The target is a bacterial YdhG-like domain-containing protein.

Target sequence: MNQSNFQIIFNQLRTFLKKHENELIVKTDSEATYYLDSERVFQKNNKPYFFGSVSIKKNYVSYYLMPVYVFPELLDHISPELKKRMQGKSCFNFKTNDEELFEELGELTDQSFERFKKEGMI

Starting nanobody, numbered sequentially along the chain: EVQLVESGGGLVQPGGSLTLSCAASGFRFGEHAMAWYRQAPGKKRELVAAITPNGSTEYMDSVKGRFTISRDNAKNSVYLQMNSLRAEDTAVYYCAREGILSDKVRSWGQGTLVTVSS

The predicted pose of the binder on its target:
Amino acid sequence: MNQSNFQIIFNQLRTFLKKHENELIVKTDSEATYYLDSERVFQKNNKPYFFGSVSIKKNYVSYYLMPVYVFPELLDHISPELKKRMQGKSCFNFKTNDEELFEELGELTDQSFERFKKEGMI
Amino acid sequence: EVQLVESGGGLVQPGGSLTLSCAASGFRFGEHAMAWYRQAPGKKRELVAAITPNGSTEYMDSVKGRFTISRDNAKNSVYLQMNSLRAEDTAVYYCAREGILSDKVRSWGQGTLVTVSS
Repeated sequence: MNQSNFQIIFNQLRTFLKKHENELIVKTDSEATYYLDSERVFQKNNKPYFFGSVSIKKNYVSYYLMPVYVFPELLDHISPELKKRMQGKSCFNFKTNDEELFEELGELTDQSFERFKKEGMI
Repeated sequence: EVQLVESGGGLVQPGGSLTLSCAASGFRFGEHAMAWYRQAPGKKRELVAAITPNGSTEYMDSVKGRFTISRDNAKNSVYLQMNSLRAEDTAVYYCAREGILSDKVRSWGQGTLVTVSS
């Protein structure tokens, strides 16, 4: 039950990241993890800016979105329901399929992508 | 499943009035801006009026003063009061749900036909 449900959630959330893959670097693409870096790197250590990832975990599906950590004002207008799913400053956790929350997360992802582009981090 | 069901369309004489209703279900209605669009034959679908979750409204120029958009969050409904109707208002009218974080339309109703004719 949970594993099948988590695969459904993962597949939906992956589409929000995959939409932007042509301007990013796919670091991991498996049945359980999808992970995107920017082509741009930190000058200090030459490591890529992390953009976002989605992974199936034991108890939930985790969606990481680095731009909201870097630019927390991106979170100013998210719904209370989406905010309740946050753990830390850049991770959203889901146990159940909620198409409205996923739609909102997709919108946040698009805003996050555009913000990283504007700031030269993509 | 998101559903938007329009009603209230019909045939009306120039100068007449109609009220369109849109019953919404399957989403948190009060968090979304809602809109009415219309499409006349051979024309692009165009925004007629929009209303935000907190009740702020916008209208296309040609309907200002004649049309009023309103919402009732307790009934999950949005309305378009159309007064002083003209032949140019003839179109299929669509209820639309916008995203929470964008003004992009995420859901459309199937439409209700308004015909303004003598």

All structures and outcomes here are computed predictions, and none has been tested by experiment.

## Design 1: positions 31 and 54

The binder's first mutations are E to N at position 31 in CDR1 and N to D at position 54 in CDR2. The predicted effect is strongly positive, and this design replaces the start as the running best. Binder E31 sits near two like charges, target E81 and E100, whereas the neutral N31 hydrogen bonds to E81. Position 54 has no stable contact before or after, so relief of repulsion at 31 is the likelier cause, although the two mutations are not tested separately.

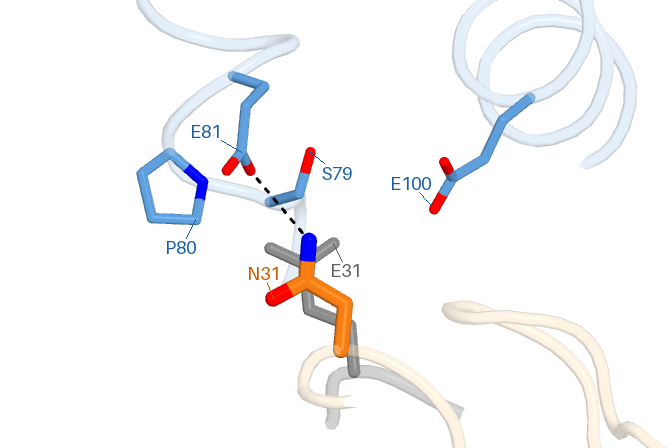
E to N at position 31, with the old side chain in gray, the new one in orange and target S79, P80, E81 and E100 in blue. Each close-up shows one of several predicted models, with close polar atoms joined by dashes; the text counts only contacts that most of the models share.

## Design 2: positions 28, 97, 100 and 101

This design combines R to Y at position 28 in CDR1 with three CDR3 mutations: R to K at position 97, I to H at position 100 and L to K at position 101. It ranks far worse than the running best and has no reliable predicted pose. In the running best, binder R28 forms salt bridges with target D98 and E100, and binder R97 forms one with target E103. Binder I100 rests against target E104, while binder L101 nestles among target H77, I78, E104, E107 and L108. Removing a paired charge and putting a charge into a partly hydrophobic site could both be costly.

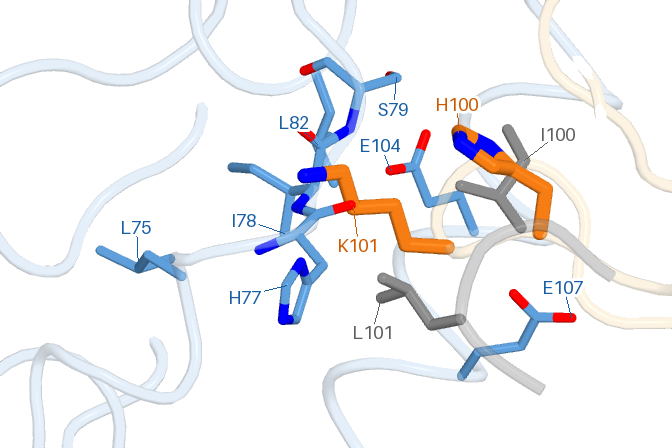
L to K at position 101 and I to H at position 100, overlaid on the earlier pose near target H77, I78, E104 and E107.

## Design 3: positions 27 and 101

The mutations are F to H at position 27 and L to D at position 101. Together they are expected to reduce affinity sharply, and neither is kept. Binder F27, in CDR1, only grazes target E100, so suspicion falls mainly on position 101. Aspartate there would trade leucine's nonpolar surface for a negative charge beside target E104 and E107, though the variant cannot be placed well enough to confirm this.

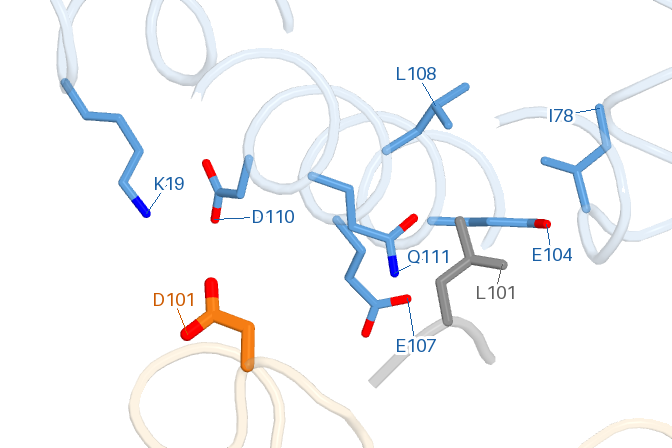
L to D at position 101, overlaid on the earlier pose near target I78, E104, E107, L108 and Q111.

## Design 4: positions 32, 100, 101 and 106

Here the binder takes H to K at position 32, I to Y at position 100, L to H at position 101 and R to K at position 106. The predicted effect is strongly negative, so the running best stands. Before mutation, binder H32 in CDR1 hydrogen bonds to target E100, and binder R106 in CDR3 forms a salt bridge with target E107. The new contacts are unknown because no convincing complex emerges. The loss of binder L101, shared with designs 2 and 3, is one plausible cause.

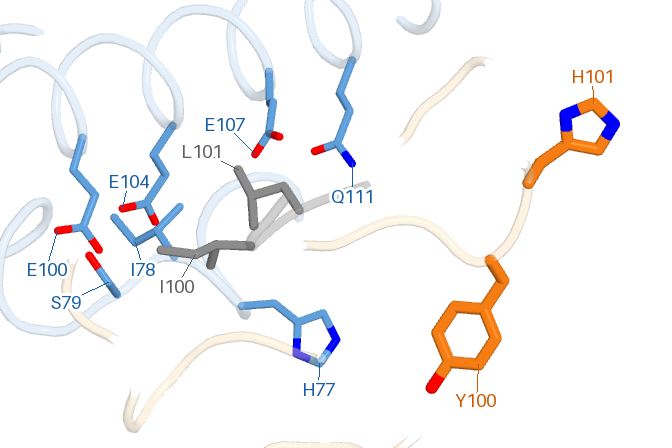
L to H at position 101 and I to Y at position 100, overlaid on the earlier pose near target H77, I78, E104 and E107.

## Design 5: positions 33, 100 and 102

A to G at position 33 comes with I to V at position 100 and S to T at position 102. The set is expected to enhance affinity and becomes the running best. Binder V100 preserves isoleucine's packing against target E104 and its backbone hydrogen bond to target E107. Binder T102, a methyl group larger than serine, now lies against E107, which S102 only brushes. Position 33 makes no lasting contact, and binder R28 comes near the like charge of target R85. Closer packing in CDR3 may explain the gain, but no single mutation can be credited.

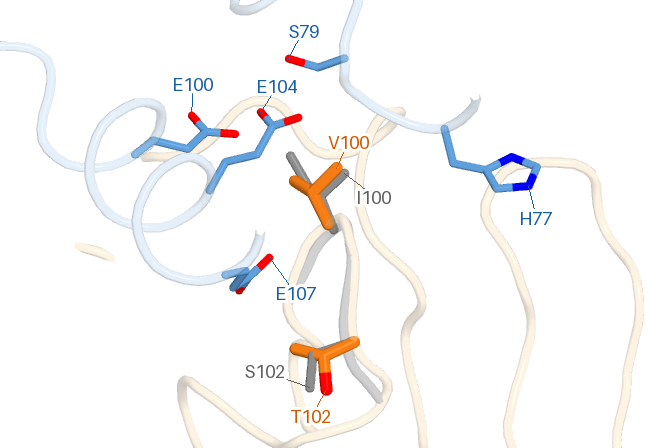
I to V at position 100 and S to T at position 102, with target H77, S79, E100, E104 and E107.

## Design 6: positions 28, 58 and 106

This design makes R to T at position 28, E to D at position 58 and R to Y at position 106. It ranks far worse than the running best and is dropped. Binder E58 in CDR2 has no steady contact, but the two arginines supply salt bridges from separate loops: R28 to target D98 and E100, and R106 to target E107. Giving up both at once may be too much, although without a trustworthy pose their shares cannot be judged.

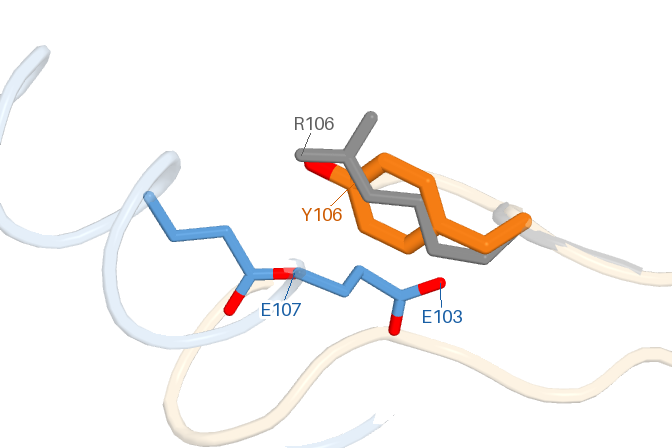
R to Y at position 106, overlaid on the earlier pose beside target E103 and E107.

## Design 7: positions 28 and 100

R to S at position 28 is paired with V to Q at position 100. The pair is expected to reduce affinity greatly and is not carried forward. The binder's placement becomes uncertain, leaving only the old contacts as a guide. Serine is short and uncharged, so it cannot reproduce the salt bridges to target D98 and E100, and flexible, polar glutamine may fit against target E104 less well than valine.

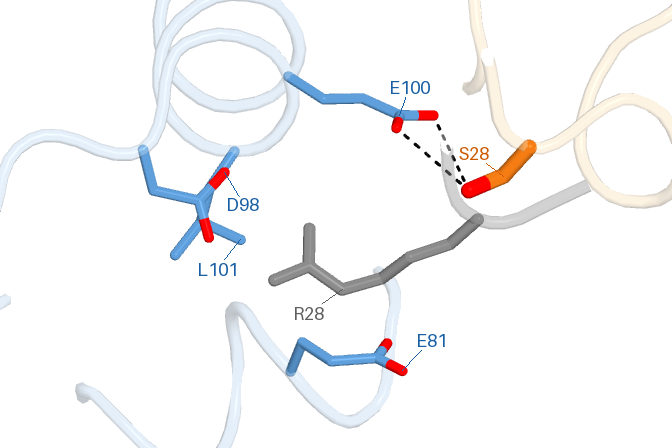
R to S at position 28, with target E81, D98 and E100.

## Design 8: positions 27 and 106

The mutations are F to Y at position 27 and R to K at position 106. The design ranks better and takes over as the running best. Binder Y27 still only skims target E100, and binder K106 retains arginine's packing against target E103 and E107 and its salt bridge to E107. Elsewhere, binder T102 gains a hydrogen bond to E107. That bond may contribute, since the contacts at the mutated positions do not explain the gain.

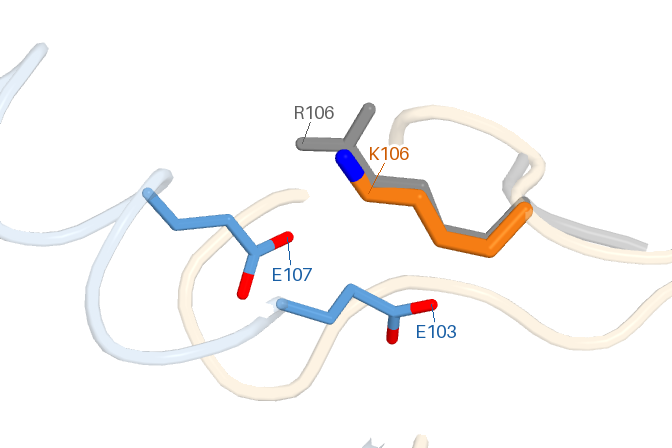
R to K at position 106, with target E103 and E107.

## Design 9: positions 28 and 106

With R to M at position 28 and K to N at position 106, the predicted effect is strongly negative, and the running best is unchanged. No dependable binding mode is found. Methionine offers length without charge, and asparagine is short and neutral. As in design 6, the likely problem is the combined loss of salt bridges to target D98, E100 and E107.

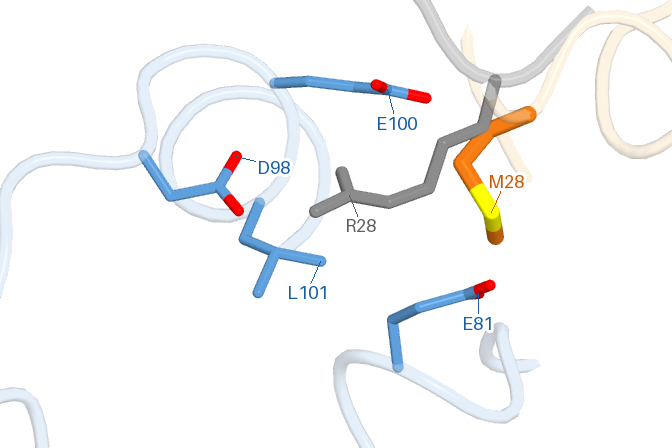
R to M at position 28, overlaid on the earlier pose near target E81, D98 and E100.

## Design 10: positions 28, 99, 101 and 102

The binder receives R to N at position 28, G to R at position 99, L to I at position 101 and T to S at position 102. It ranks far worse, with no reliable pose, and is set aside. Besides removing the charge of binder R28, the mutations put a large side chain where glycine just reaches target E103 and E107. They also reshape the side chain next to target I78 and L108 and trim the threonine lying against E107. Any of these could contribute.

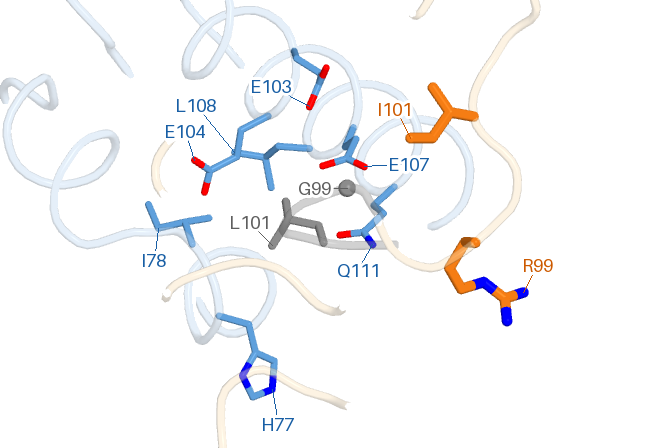
L to I at position 101 and G to R at position 99, overlaid on the earlier pose near target I78, E103, E104, E107 and L108.

## Design 11: positions 27, 28, 98 and 106

This design carries Y to F at position 27, R to T at position 28, E to Q at position 98 and K to Y at position 106. These are expected to reduce affinity by a wide margin, and the running best stays. The complex is too uncertain to read new contacts from. Binder Y27 and E98 have little or no contact to lose, which again points to the joint removal of the positive charges at 28 and 106.

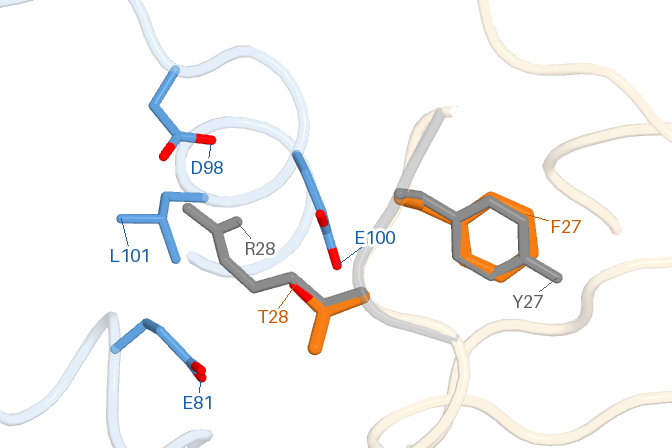
R to T at position 28 and Y to F at position 27, overlaid on the earlier pose near target E81, D98 and E100.

## Design 12: positions 27 and 28

Y to F at position 27 and R to T at position 28 now appear on their own. The design ranks worse than the running best and is not kept. Binder T28 holds the backbone hydrogen bond to target E100 and adds a side-chain one, but arginine's salt bridges and its packing against target E81 and E100 are gone. Binder F27 remains marginal, and binder T102 loses its hydrogen bond to target E107. A hydroxyl appears to be an incomplete substitute for arginine here. The larger drop in design 11 suggests that its mutations at 98 and 106 together add a further cost.

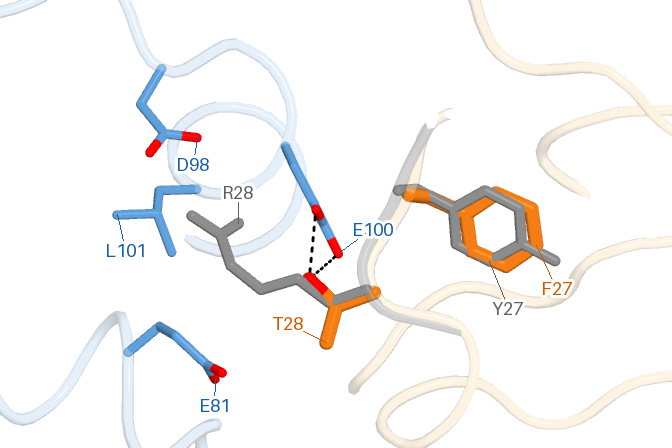
R to T at position 28 and Y to F at position 27, with target E81, D98 and E100.

## Design 13: positions 28, 30 and 106

R to T at position 28 is joined by G to S at position 30 and K to R at position 106. The predicted effect is negative, leaving the running best in place. Binder T28 again offers only hydrogen bonds to target E100, and binder T102 again loses its bond to target E107. Binder S30 finds no steady partner, while R106 makes the same contacts as lysine. The resemblance to design 12 implicates the loss of R28.

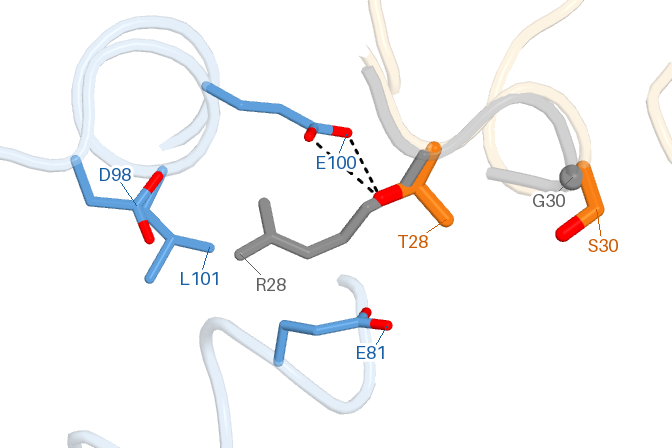
R to T at position 28 and G to S at position 30, with target E81, D98 and E100.

## Design 14: positions 100 and 101

The mutations, V to A at position 100 and L to N at position 101, are expected to reduce affinity steeply and are discarded. Binder A100 keeps valine's contacts. Binder N101 keeps the backbone hydrogen bonds to target E107 and Q111 and still touches target E104, but it no longer packs against target H77, I78, E107 or L108. The hydrogen bond from binder T102 also disappears. Backbone bonding alone seems insufficient without leucine's nonpolar side chain filling this site.

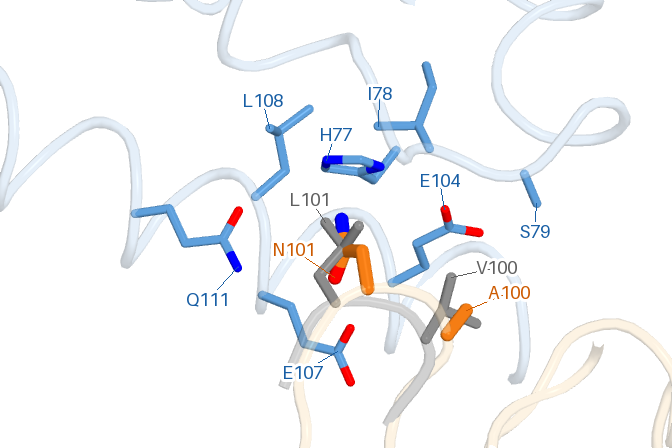
L to N at position 101 and V to A at position 100, with target H77, I78, E104, E107, L108 and Q111.

## Design 15: positions 30, 54, 103 and 106

This design combines G to R at position 30, D to G at position 54, D to P at position 103 and K to Y at position 106. It ranks better and becomes the running best. Binder R30 adds a salt bridge from CDR1 to target E81. Binder Y106 still lies against target E103 and E107, with a hydrogen bond to E107 replacing the salt bridge. Binder positions 54 and 103 make no stable contact, though shedding two aspartates may suit this acidic surface. The contributions cannot be separated, but position 106 evidently can do without a charge in this setting, where R28 is intact, unlike in designs 6 and 11.

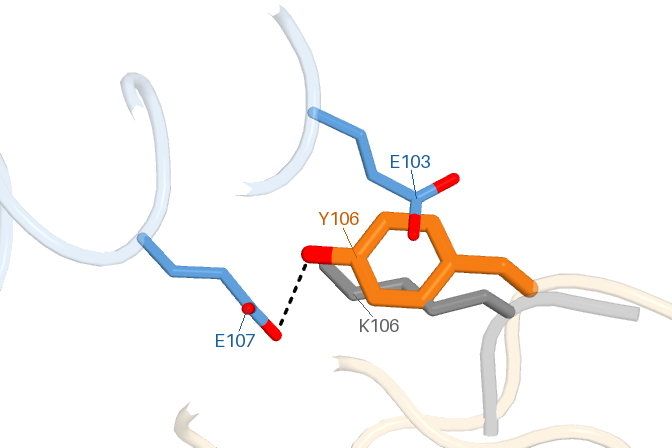
K to Y at position 106, with target E103 and E107.

## Design 16: positions 31 and 106

N to D at position 31 comes with Y to K at position 106. The predicted effect is strongly negative, and the running best holds. Binder D31 exchanges the hydrogen bond to target E81 for a negative charge near target E81 and E100, much like the starting E31. Binder K106 regains its salt bridge with target E107, while binder T102 loses its packing there. Since lysine is well tolerated in design 8, renewed repulsion at 31 is the more probable cause.

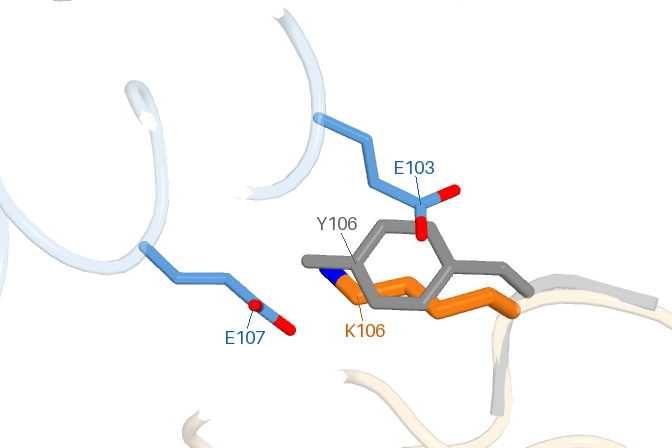
Y to K at position 106, with target E103 and E107.

## The best design and what the predictions favor

Design 15 is the best overall. It builds on designs 1, 5 and 8, ranks far better than the start and has a confidently predicted interface.

Final sequence: EVQLVESGGGLVQPGGSLTLSCAASGYRFRNHGMAWYRQAPGKKRELVAAITPGGSTEYMDSVKGRFTISRDNAKNSVYLQMNSLRAEDTAVYYCAREGVLTPKVYSWGQGTLVTVSS

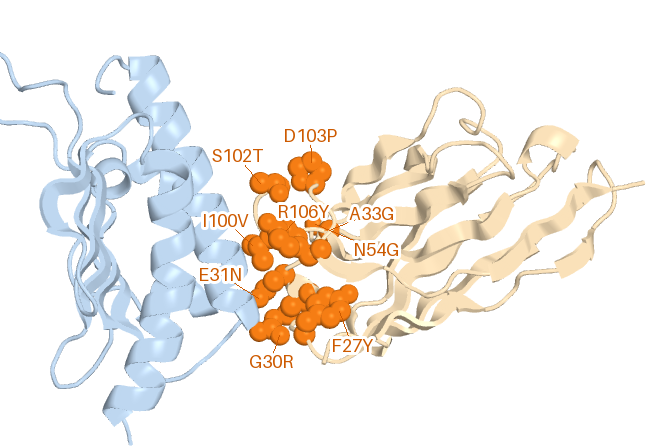
The final complex, with the target in pale blue, the binder in pale orange and side chains that differ from the start as orange spheres.

The predictions favor a binder that meets this acidic surface with positive or neutral polar groups and fills its small hydrophobic site. In CDR1, that means arginine at 28 for target D98 and E100, and a neutral hydrogen-bonding residue such as asparagine at 31 for target E81. Binder R30 and H32 add contacts to target E81 and E100, respectively.

In CDR3, the predictions favor leucine at 101, with its side chain against target H77, I78 and L108 and its backbone bonded to target E107 and Q111. Compact V100 and T102 flank it on the binder, and binder R97 pairs with target E103. Position 106 accepts arginine, lysine or tyrosine, each long enough to lie along target E103 and E107 and offer E107 a polar partner.

The changes to avoid are an acidic residue at binder position 31, replacement of binder L101, and removal of binder R28, especially together with the charge at 106. Every design changes several residues, so these preferences rest on recurring patterns rather than on isolated mutations.